Biochemist: The target is a DUF1059 domain-containing protein from Actinomycetes: MKTISCKELGGACSQAFRGSTFEEVASQSQQHGAEMVALADQPHLDAMAEMMTILESGHVEEWMNAKMELFQLLPDDGE

The starting antibody Fv, numbered sequentially along its heavy (HC) and light (LC) chains, is: VH: QVQLVQSGAEVKKPGSSVKVSCKASGGAFRFFIIHWVRQAPGQGLEWIGRISVFYGTTNYNQKFKGRATITADKSTSTAYMELSSLRSEDTAVYYCARIELSFFVPPDYWGQGTLVTVSS VL: QIQLTQSPSSLSASVGDRVTITCSASSSISSVYWYQQKPGKAPKAWIYYTSRLFSGVPSRFSGSGSGTDYTLTISSLQPEDFATYYCQQEYNKIWTFGGGTKVEIK

A model of the two together, with the target as the first chain:
């Protein structure tokens, strides 16, 4: 189990997500981001605008690989 | 949840134009990338083009030689694909699809498809 | 423009068989997506970035490959896997699809 924040995954806040795989935390982050955008939360709208810039640049796979590496390097949740 | 609802089936004559709509509900349409894909009866998938709603930028399959025009209207959350100079080989089901590449596991949403029949 | 060639165009197999579908690109690409389509339905995204399964895709599906040669494998074919499978790639925001592979259950 590892813990990563919304901000660390490219979002705008300190909301934490926990999972054993990158896909688990990414799914939680996507759901959280969708909820914040639906509420018109300006910091999350700004984060989505930055994501659109990354998509338009054509560097999405590089960005995703960087986030996967960040997750891989995180320590396991302490006991 | 995001839903994509397309306009109804159309029957067209050769040489005319068709404009298919794709209305989005749910999600924030301004951040959508909308792709258009068609499938002729018994045939494979063929990409027509895409639009980034945020930037208004488009990219097209060269095969359509400038016959396809993709647009989006943020005020109605609706994307459009217009195909001009229709030929019988343009008979197909036309799909809109929204692929949001934020956050690594992109949701995959498709419209129900719009049958366009081109016959004289 | 990059061309994708799928092989075979169709196949028949029995439940429990291992099935392999190939997708060959005309020049080197970074990854492929795979789609599953059942008759009368819109396609469903199945695999992204060559080997990553979309949510809800059974673990008997896998993808691999690099450069010009990519595969989709079903380790133990099930009746619900009867469908047509398409590979797709993106280069400079332009999409190309393979011709499709129809999988039929004997």
């Amino acid at each position: 189990m590892k813990t990563i924040s919304c901000k660390e995954l490219g979002g705008a806040c300190s909301q934490a997500f926990r999972g054993s795989t990158f896909e688990e935390v990414a799914s939680q982050s996507q759901q959280h981001g969708a909820e914040m955008v639906a509420l018109a939360d300006q910091p999350h709208l700004d984060a989505m605008a930055e994501m659109m810039t990354i998509l338009e640049s054509g560097h999405v796979e590089e960005w995703m690989n960087a986030k996967m590496e960040l997750f891989q390097l995180l320590p396991d949740d302490g006991e | 949840q995001v839903q994509l609802v397309q306009s109804g089936a159309e029957v067209k004559k050769p040489g005319s134009s068709v404009k298919v709509s794709c209305k989005a509900s749910g999600g924030a349409f301004r951040f959508f990338i909308i792709h258009w894909v068609r499938q002729a009866p018994g045939q494979g998938l063929e990409w027509i083009g895409r639009i980034s709603v945020f930037y208004g930028t488009t990219n097209y399959n060269q095969k359509f030689k400038g016959r396809a025009t993709i647009t989006a209207d943020k005020s109605t959350s609706t994307a459009y694909m217009e195909l001009s100079s229709l030929r019988s080989e343009d008979t197909a089901v036309y799909y809109c699809a929204r692929i949001e590449l934020s956050f690594f596991v992109p949701p995959d949403y498709w419209g129900q498809g719009t049958l366009v029949t081109v016959s004289s | 423009q990059i061309q994708l060639t799928q092989s075979p165009s169709s196949l028949s197999a029995s439940v429990g068989d291992r099935v392999t579908i190939t997708c060959s690109a005309s020049s080197s690409i970074s990854s492929v997506y795979w789609y599953q389509q059942k008759p009368g339905k819109a396609p469903k995204a199945w695999i992204y970035y060559t080997s990553r399964l979309f949510s809800g895709v059974p673990s008997r599906f896998s993808g691999s490959g690099s450069g010009t040669d990519y595969t989709l494998t079903i380790s133990s074919l099930q009746p619900e896997d009867f469908a047509t499978y398409y590979c797709q790639q993106e280069y400079n925001k332009i999409w190309t699809f393979g011709g499709g592979t129809k999988v039929e259950i004997k």

Structural biologist: All structures and binding effects here are computed, not measured.

Biochemist: What does HC Y55H + LC S30Y do?

Structural biologist: Predicted binding is essentially unchanged, so the parent sequence stays. In CDR-H2, histidine still lies against target M52 and E56 but loses the tyrosine's packing and hydrogen bond with T53. The new CDR-L1 tyrosine rests on target E61, which serine only grazes. The two effects may offset each other.

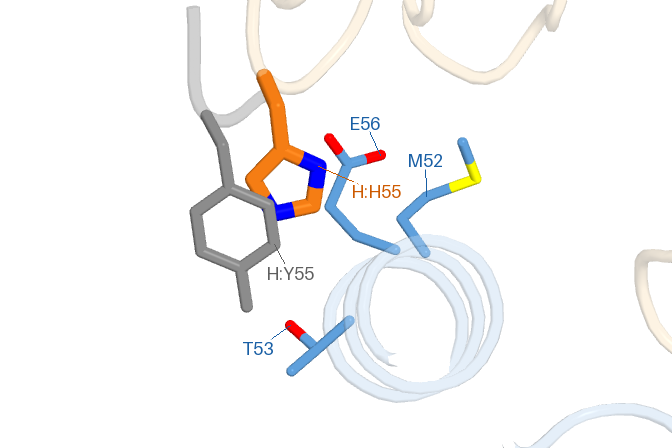
HC Y55H beside target M52, T53 and E56, with the old side chain gray, the new one orange and target residues blue. In every panel, a dashed line is a polar contact in that particular model; the text counts only contacts that most of the models share.

Biochemist: And HC F31L + HC S52G?

Structural biologist: Predicted affinity falls sharply. In the parent sequence, HC F31 in CDR-H1 covers the hydrophobic target residues L45, M48 and M52, while HC S52 just brushes E56. The mutant cannot be placed reliably, so lost aromatic packing is only a possible cause.

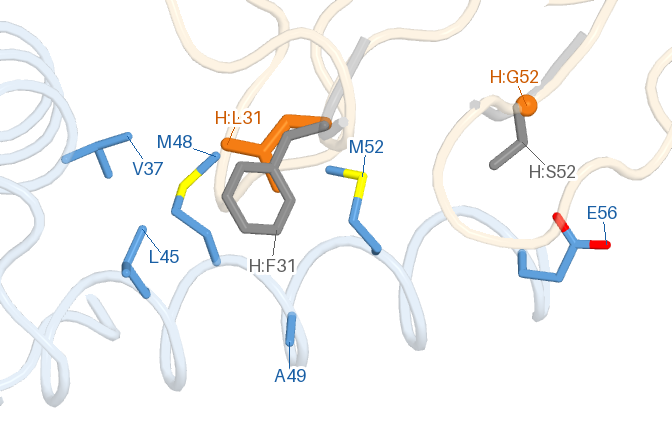
HC F31L + HC S52G, overlaid on the parent's pose, near target L45, M48, M52 and E56.

Biochemist: What about HC Y55L alone?

Structural biologist: Predicted binding is reduced. There is no dependable model of how leucine meets target M52, T53 and E56. Since histidine is tolerated in its double mutant, this helical surface may prefer a flat ring to a branched side chain.

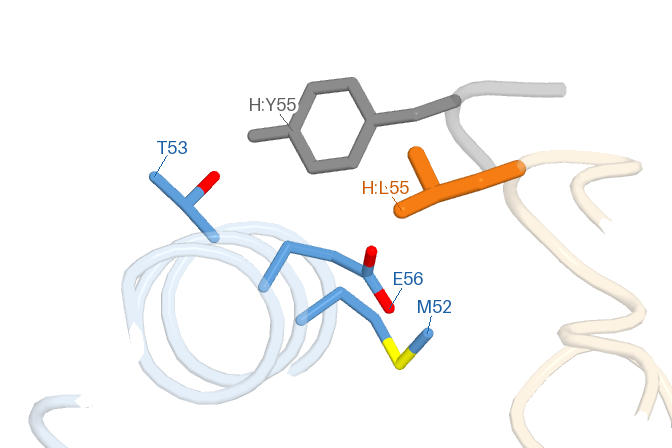
HC Y55L with target M52, T53 and E56.

Biochemist: How does HC F104G + LC Y49F fare?

Structural biologist: Predicted affinity rises, and this becomes the parent sequence. In CDR-H3, HC F104 lies against target L9, F22, A26, W63 and M64, a patch glycine hardly reaches. In CDR-L2, LC F49 keeps the tyrosine's contacts with target E61 and M64. HC L101 gains target V60, while HC S102 loses M48. The contacts don't readily explain the gain. Removing the bulky ring may let the loop settle differently, but neither mutation is tested alone.

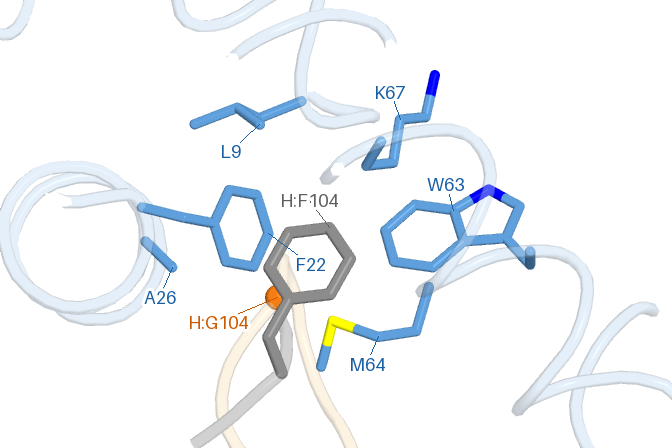
HC F104G with target L9, F22, A26, W63 and M64.

Biochemist: What happens with LC R52F?

Structural biologist: Predicted binding stays about level, and arginine is retained. At this CDR-L2 position, phenylalanine still meets target M68 but cannot form the salt bridge to E23. HC F31 also loses contact with target V37 and L45. The salt bridge appears dispensable.

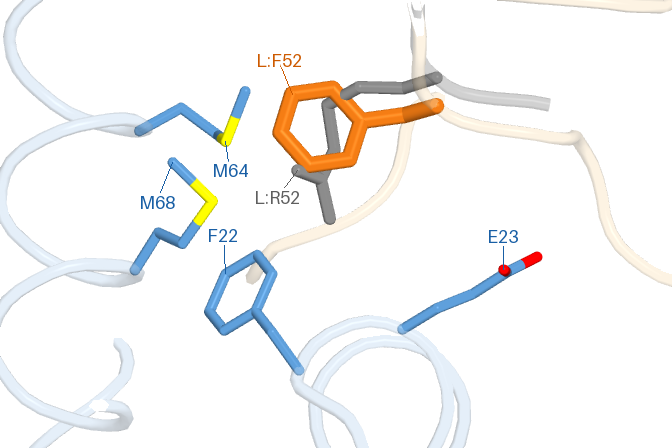
LC R52F with target E23 and M68.

Biochemist: And HC F31Y + HC F54M?

Structural biologist: Predicted affinity falls. HC Y31 keeps target L45, M48 and M52, trading V37 for A49, and HC M54 touches A49 and M52 just as phenylalanine does. Such similar contacts explain little. A hydroxyl may be unwelcome on this greasy surface, or a flexible methionine may fit less well than a ring.

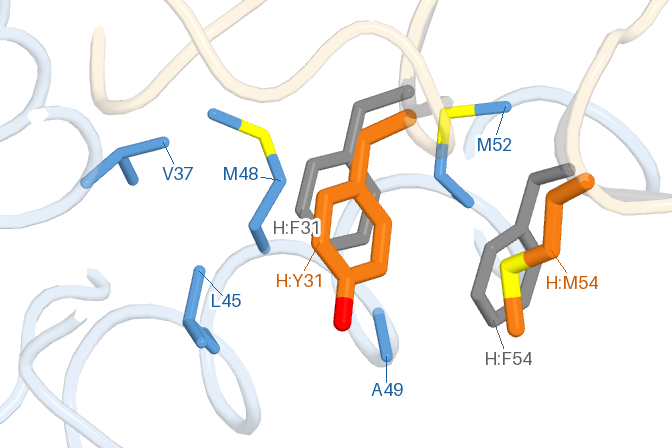
HC F31Y + HC F54M with target V37, L45, M48, A49 and M52.

Biochemist: What is the effect of HC R30S + LC F49E?

Structural biologist: Predicted binding is greatly reduced, and no reliable arrangement of the complex emerges. In the parent sequence, HC R30 only skims target L45, whereas LC F49 sits on E61 and M64. A glutamate there could repel target E61 and give up the methionine packing, though the HC mutation may contribute too.

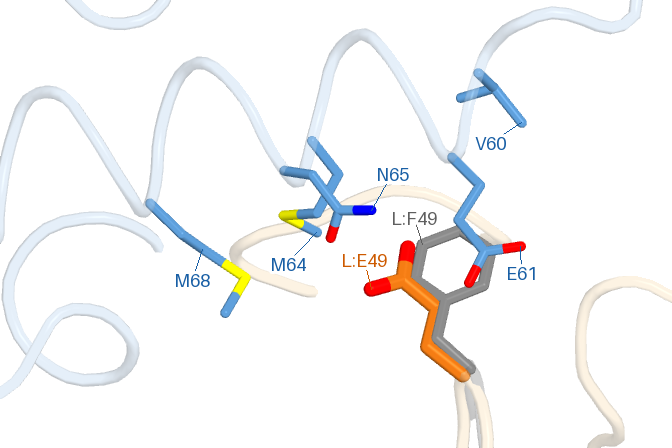
LC F49E, overlaid on the parent's pose, near target V60, E61 and M64.

Biochemist: How about HC E100Q?

Structural biologist: Predicted binding is improved, and the mutation is carried forward. This CDR-H3 glutamate scarcely reaches target L55, but glutamine packs against it, and HC F103 picks up target V37. A neutral amide of similar size is probably easier to hold beside a hydrophobic surface than a charge that needs water around it.

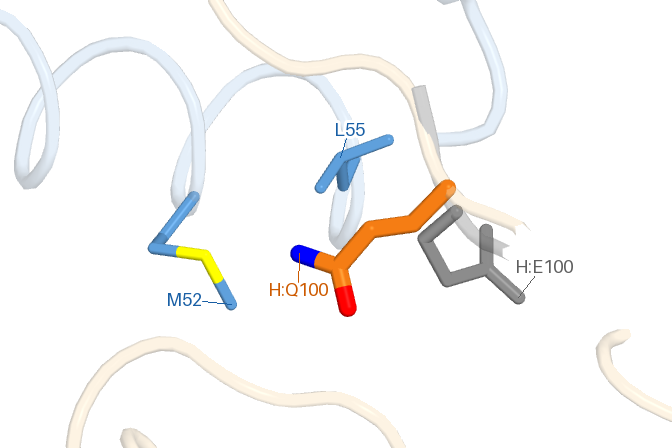
HC E100Q with target M52 and L55.

Biochemist: Further along that loop, what does HC P106L + HC P107S do?

Structural biologist: Predicted affinity rises, so both join the parent sequence. Leucine brushes target L55 as well as the M64 that proline grazes, while serine loosens the contact with Q30. The added packing is elsewhere, with HC L101 reaching target I54 and HC F103 reaching S29. Replacing the rigid prolines may help the loop position those neighbors.

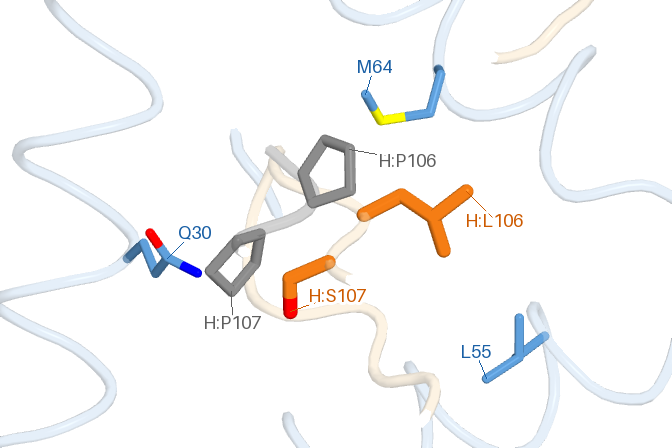
HC P106L + HC P107S with target Q30, L55 and M64.

Biochemist: And HC F31L + HC F103N?

Structural biologist: This mutant has reduced predicted binding. HC F103 spreads across target G10, G11, S29, G33, A47, M48 and M51, whereas asparagine engages only S29, adding hydrogen bonds there. HC L31 keeps target M48 and gains A49 but loses L45 and M52. The new hydrogen bonds, including one from HC S107 to target Q30, apparently cannot make up for the two rings.

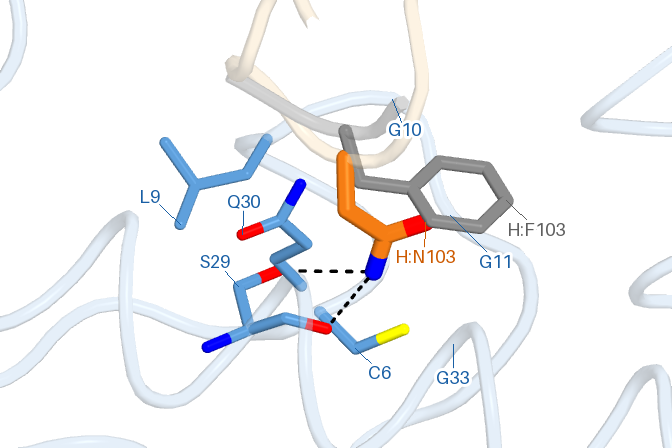
HC F103N with target G10, G11, S29 and G33.

Biochemist: What comes of HC F31I + LC F49N?

Structural biologist: Predicted affinity falls steeply. Isoleucine, like leucine, reaches target M48 and A49 but misses L45 and M52. LC N49 keeps target E61 while losing V60 and M64. Nearby, HC I33 shifts from target L55 to E56, HC F54 loses A49, and HC Y55 loses E56. Weakening two hydrophobic patches at once plausibly accounts for the drop.

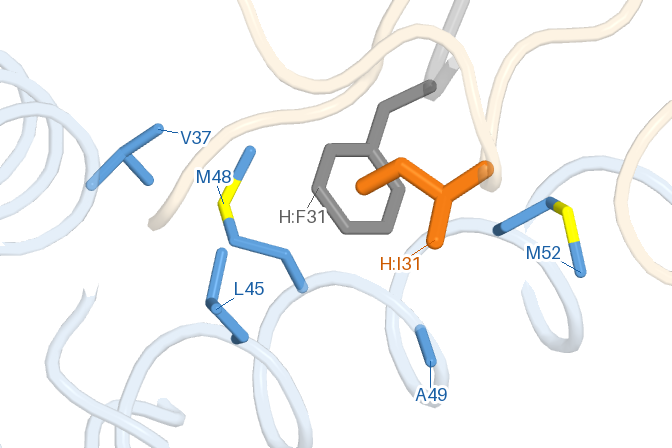
HC F31I with target L45, M48, A49 and M52.

Biochemist: What about HC L106G?

Structural biologist: Predicted binding is reduced, so leucine stays. Its light touch on target L55 and M64 disappears, and HC L101 loses M51, I54 and W63. New contacts from HC Y55 to target T53, HC T57 to E56 and LC Y48 to M64 don't compensate. HC L106 may support the loop shape that seats HC L101.

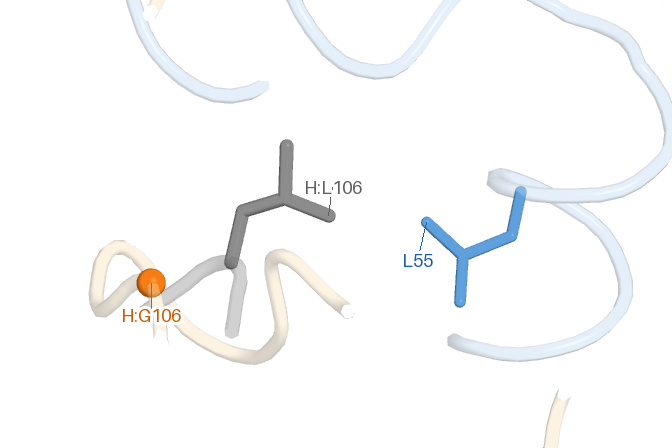
HC L106G with target L55.

Biochemist: How does HC Y55F compare?

Structural biologist: Predicted affinity rises, making this the parent sequence. The hydrogen bond to target T53 goes, but the ring now packs on T53 along with M52 and E56. HC F31 gains target A49, and hydrogen bonds form from HC T57 to E56 and HC S107 to Q30, although HC L101 loses I54 and HC F103 its packing on S29. Taken with the histidine and leucine mutants, this suggests that the ring matters more than the hydroxyl.

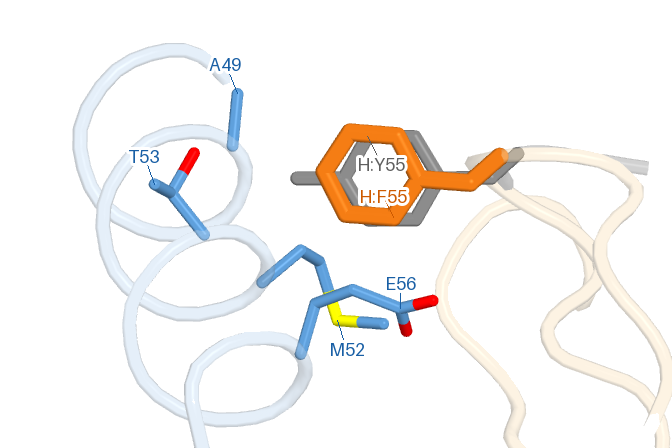
HC Y55F with target A49, M52, T53 and E56.

Biochemist: And HC Q100I + LC Y48M?

Structural biologist: Predicted binding is reduced. Isoleucine packs on target M48, where glutamine in this parent only grazes M52 and L55. In the LC framework, methionine loses the tyrosine's faint contacts with target M64 and M68. HC F103 gains target H44 and M51, but HC L101 loses M64 and HC S107 its bond to Q30. These mixed changes don't single out a cause.

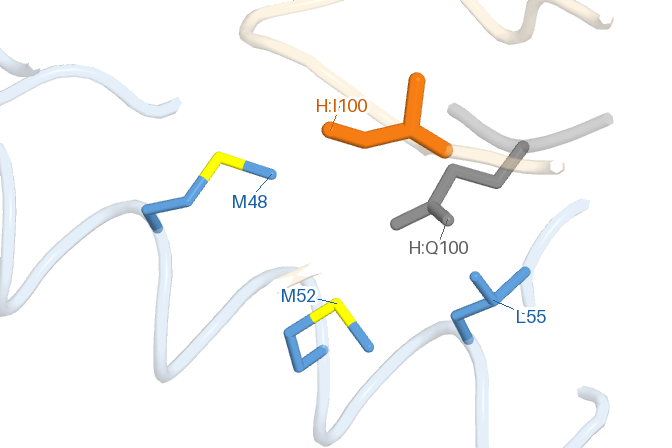
HC Q100I with target M48, M52 and L55.

Biochemist: What does LC S31N do?

Structural biologist: Predicted binding is about unchanged, and serine stays. Either side chain hydrogen-bonds from CDR-L1 to target E61, and asparagine's extra packing there seems to add little.

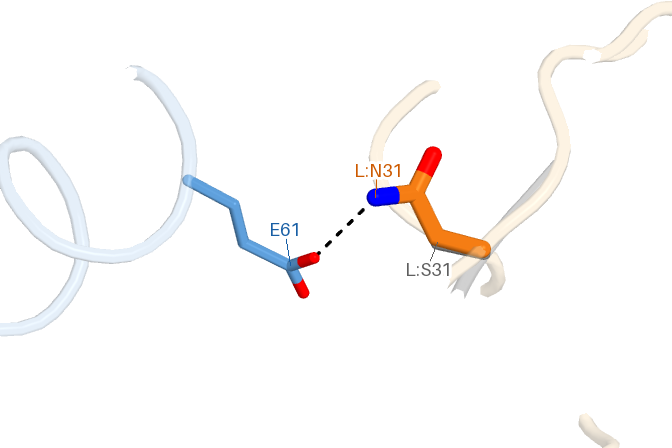
LC S31N with target E61.

Biochemist: Which sequence comes out best?

Structural biologist: The one carrying HC Y55F + HC E100Q + HC F104G + HC P106L + HC P107S + LC Y49F. Its interface is confidently modelled, and predicted binding is greatly improved over the start: VH: QVQLVQSGAEVKKPGSSVKVSCKASGGAFRFFIIHWVRQAPGQGLEWIGRISVFFGTTNYNQKFKGRATITADKSTSTAYMELSSLRSEDTAVYYCARIQLSFGVLSDYWGQGTLVTVSS VL: QIQLTQSPSSLSASVGDRVTITCSASSSISSVYWYQQKPGKAPKAWIYFTSRLFSGVPSRFSGSGSGTDYTLTISSLQPEDFATYYCQQEYNKIWTFGGGTKVEIK

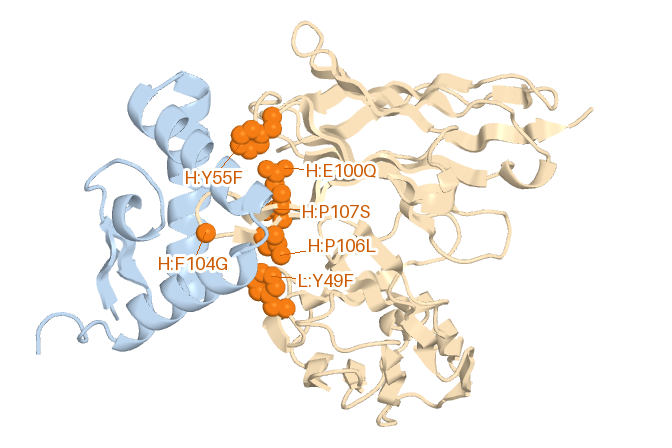
The final complex, with the target pale blue, the binder pale orange and side chains that differ from the start as orange spheres.

Biochemist: So what does this target want from a binder?

Structural biologist: The predictions favor hydrophobic side chains against its methionine-rich helices. Phenylalanines at HC 31, 54 and 55 surround target M52, HC F103 covers G33, V37 and M48, and HC L101 and LC F49 share V60 and M64. Polar partners complete the site, with HC R50, HC T57 and LC K93 at target E56, LC S31 at E61, and HC S107 at Q30.

In CDR-H3, they favor neutral glutamine over glutamate at HC 100 and leucine over glycine at HC 106. HC G104 and HC S107 also feature, though each is tested only in a pair. The changes to avoid are leucine at HC 55 and, on the less direct evidence of double mutants, replacing HC F31 or putting small polar or acidic side chains in place of HC F103 or LC F49.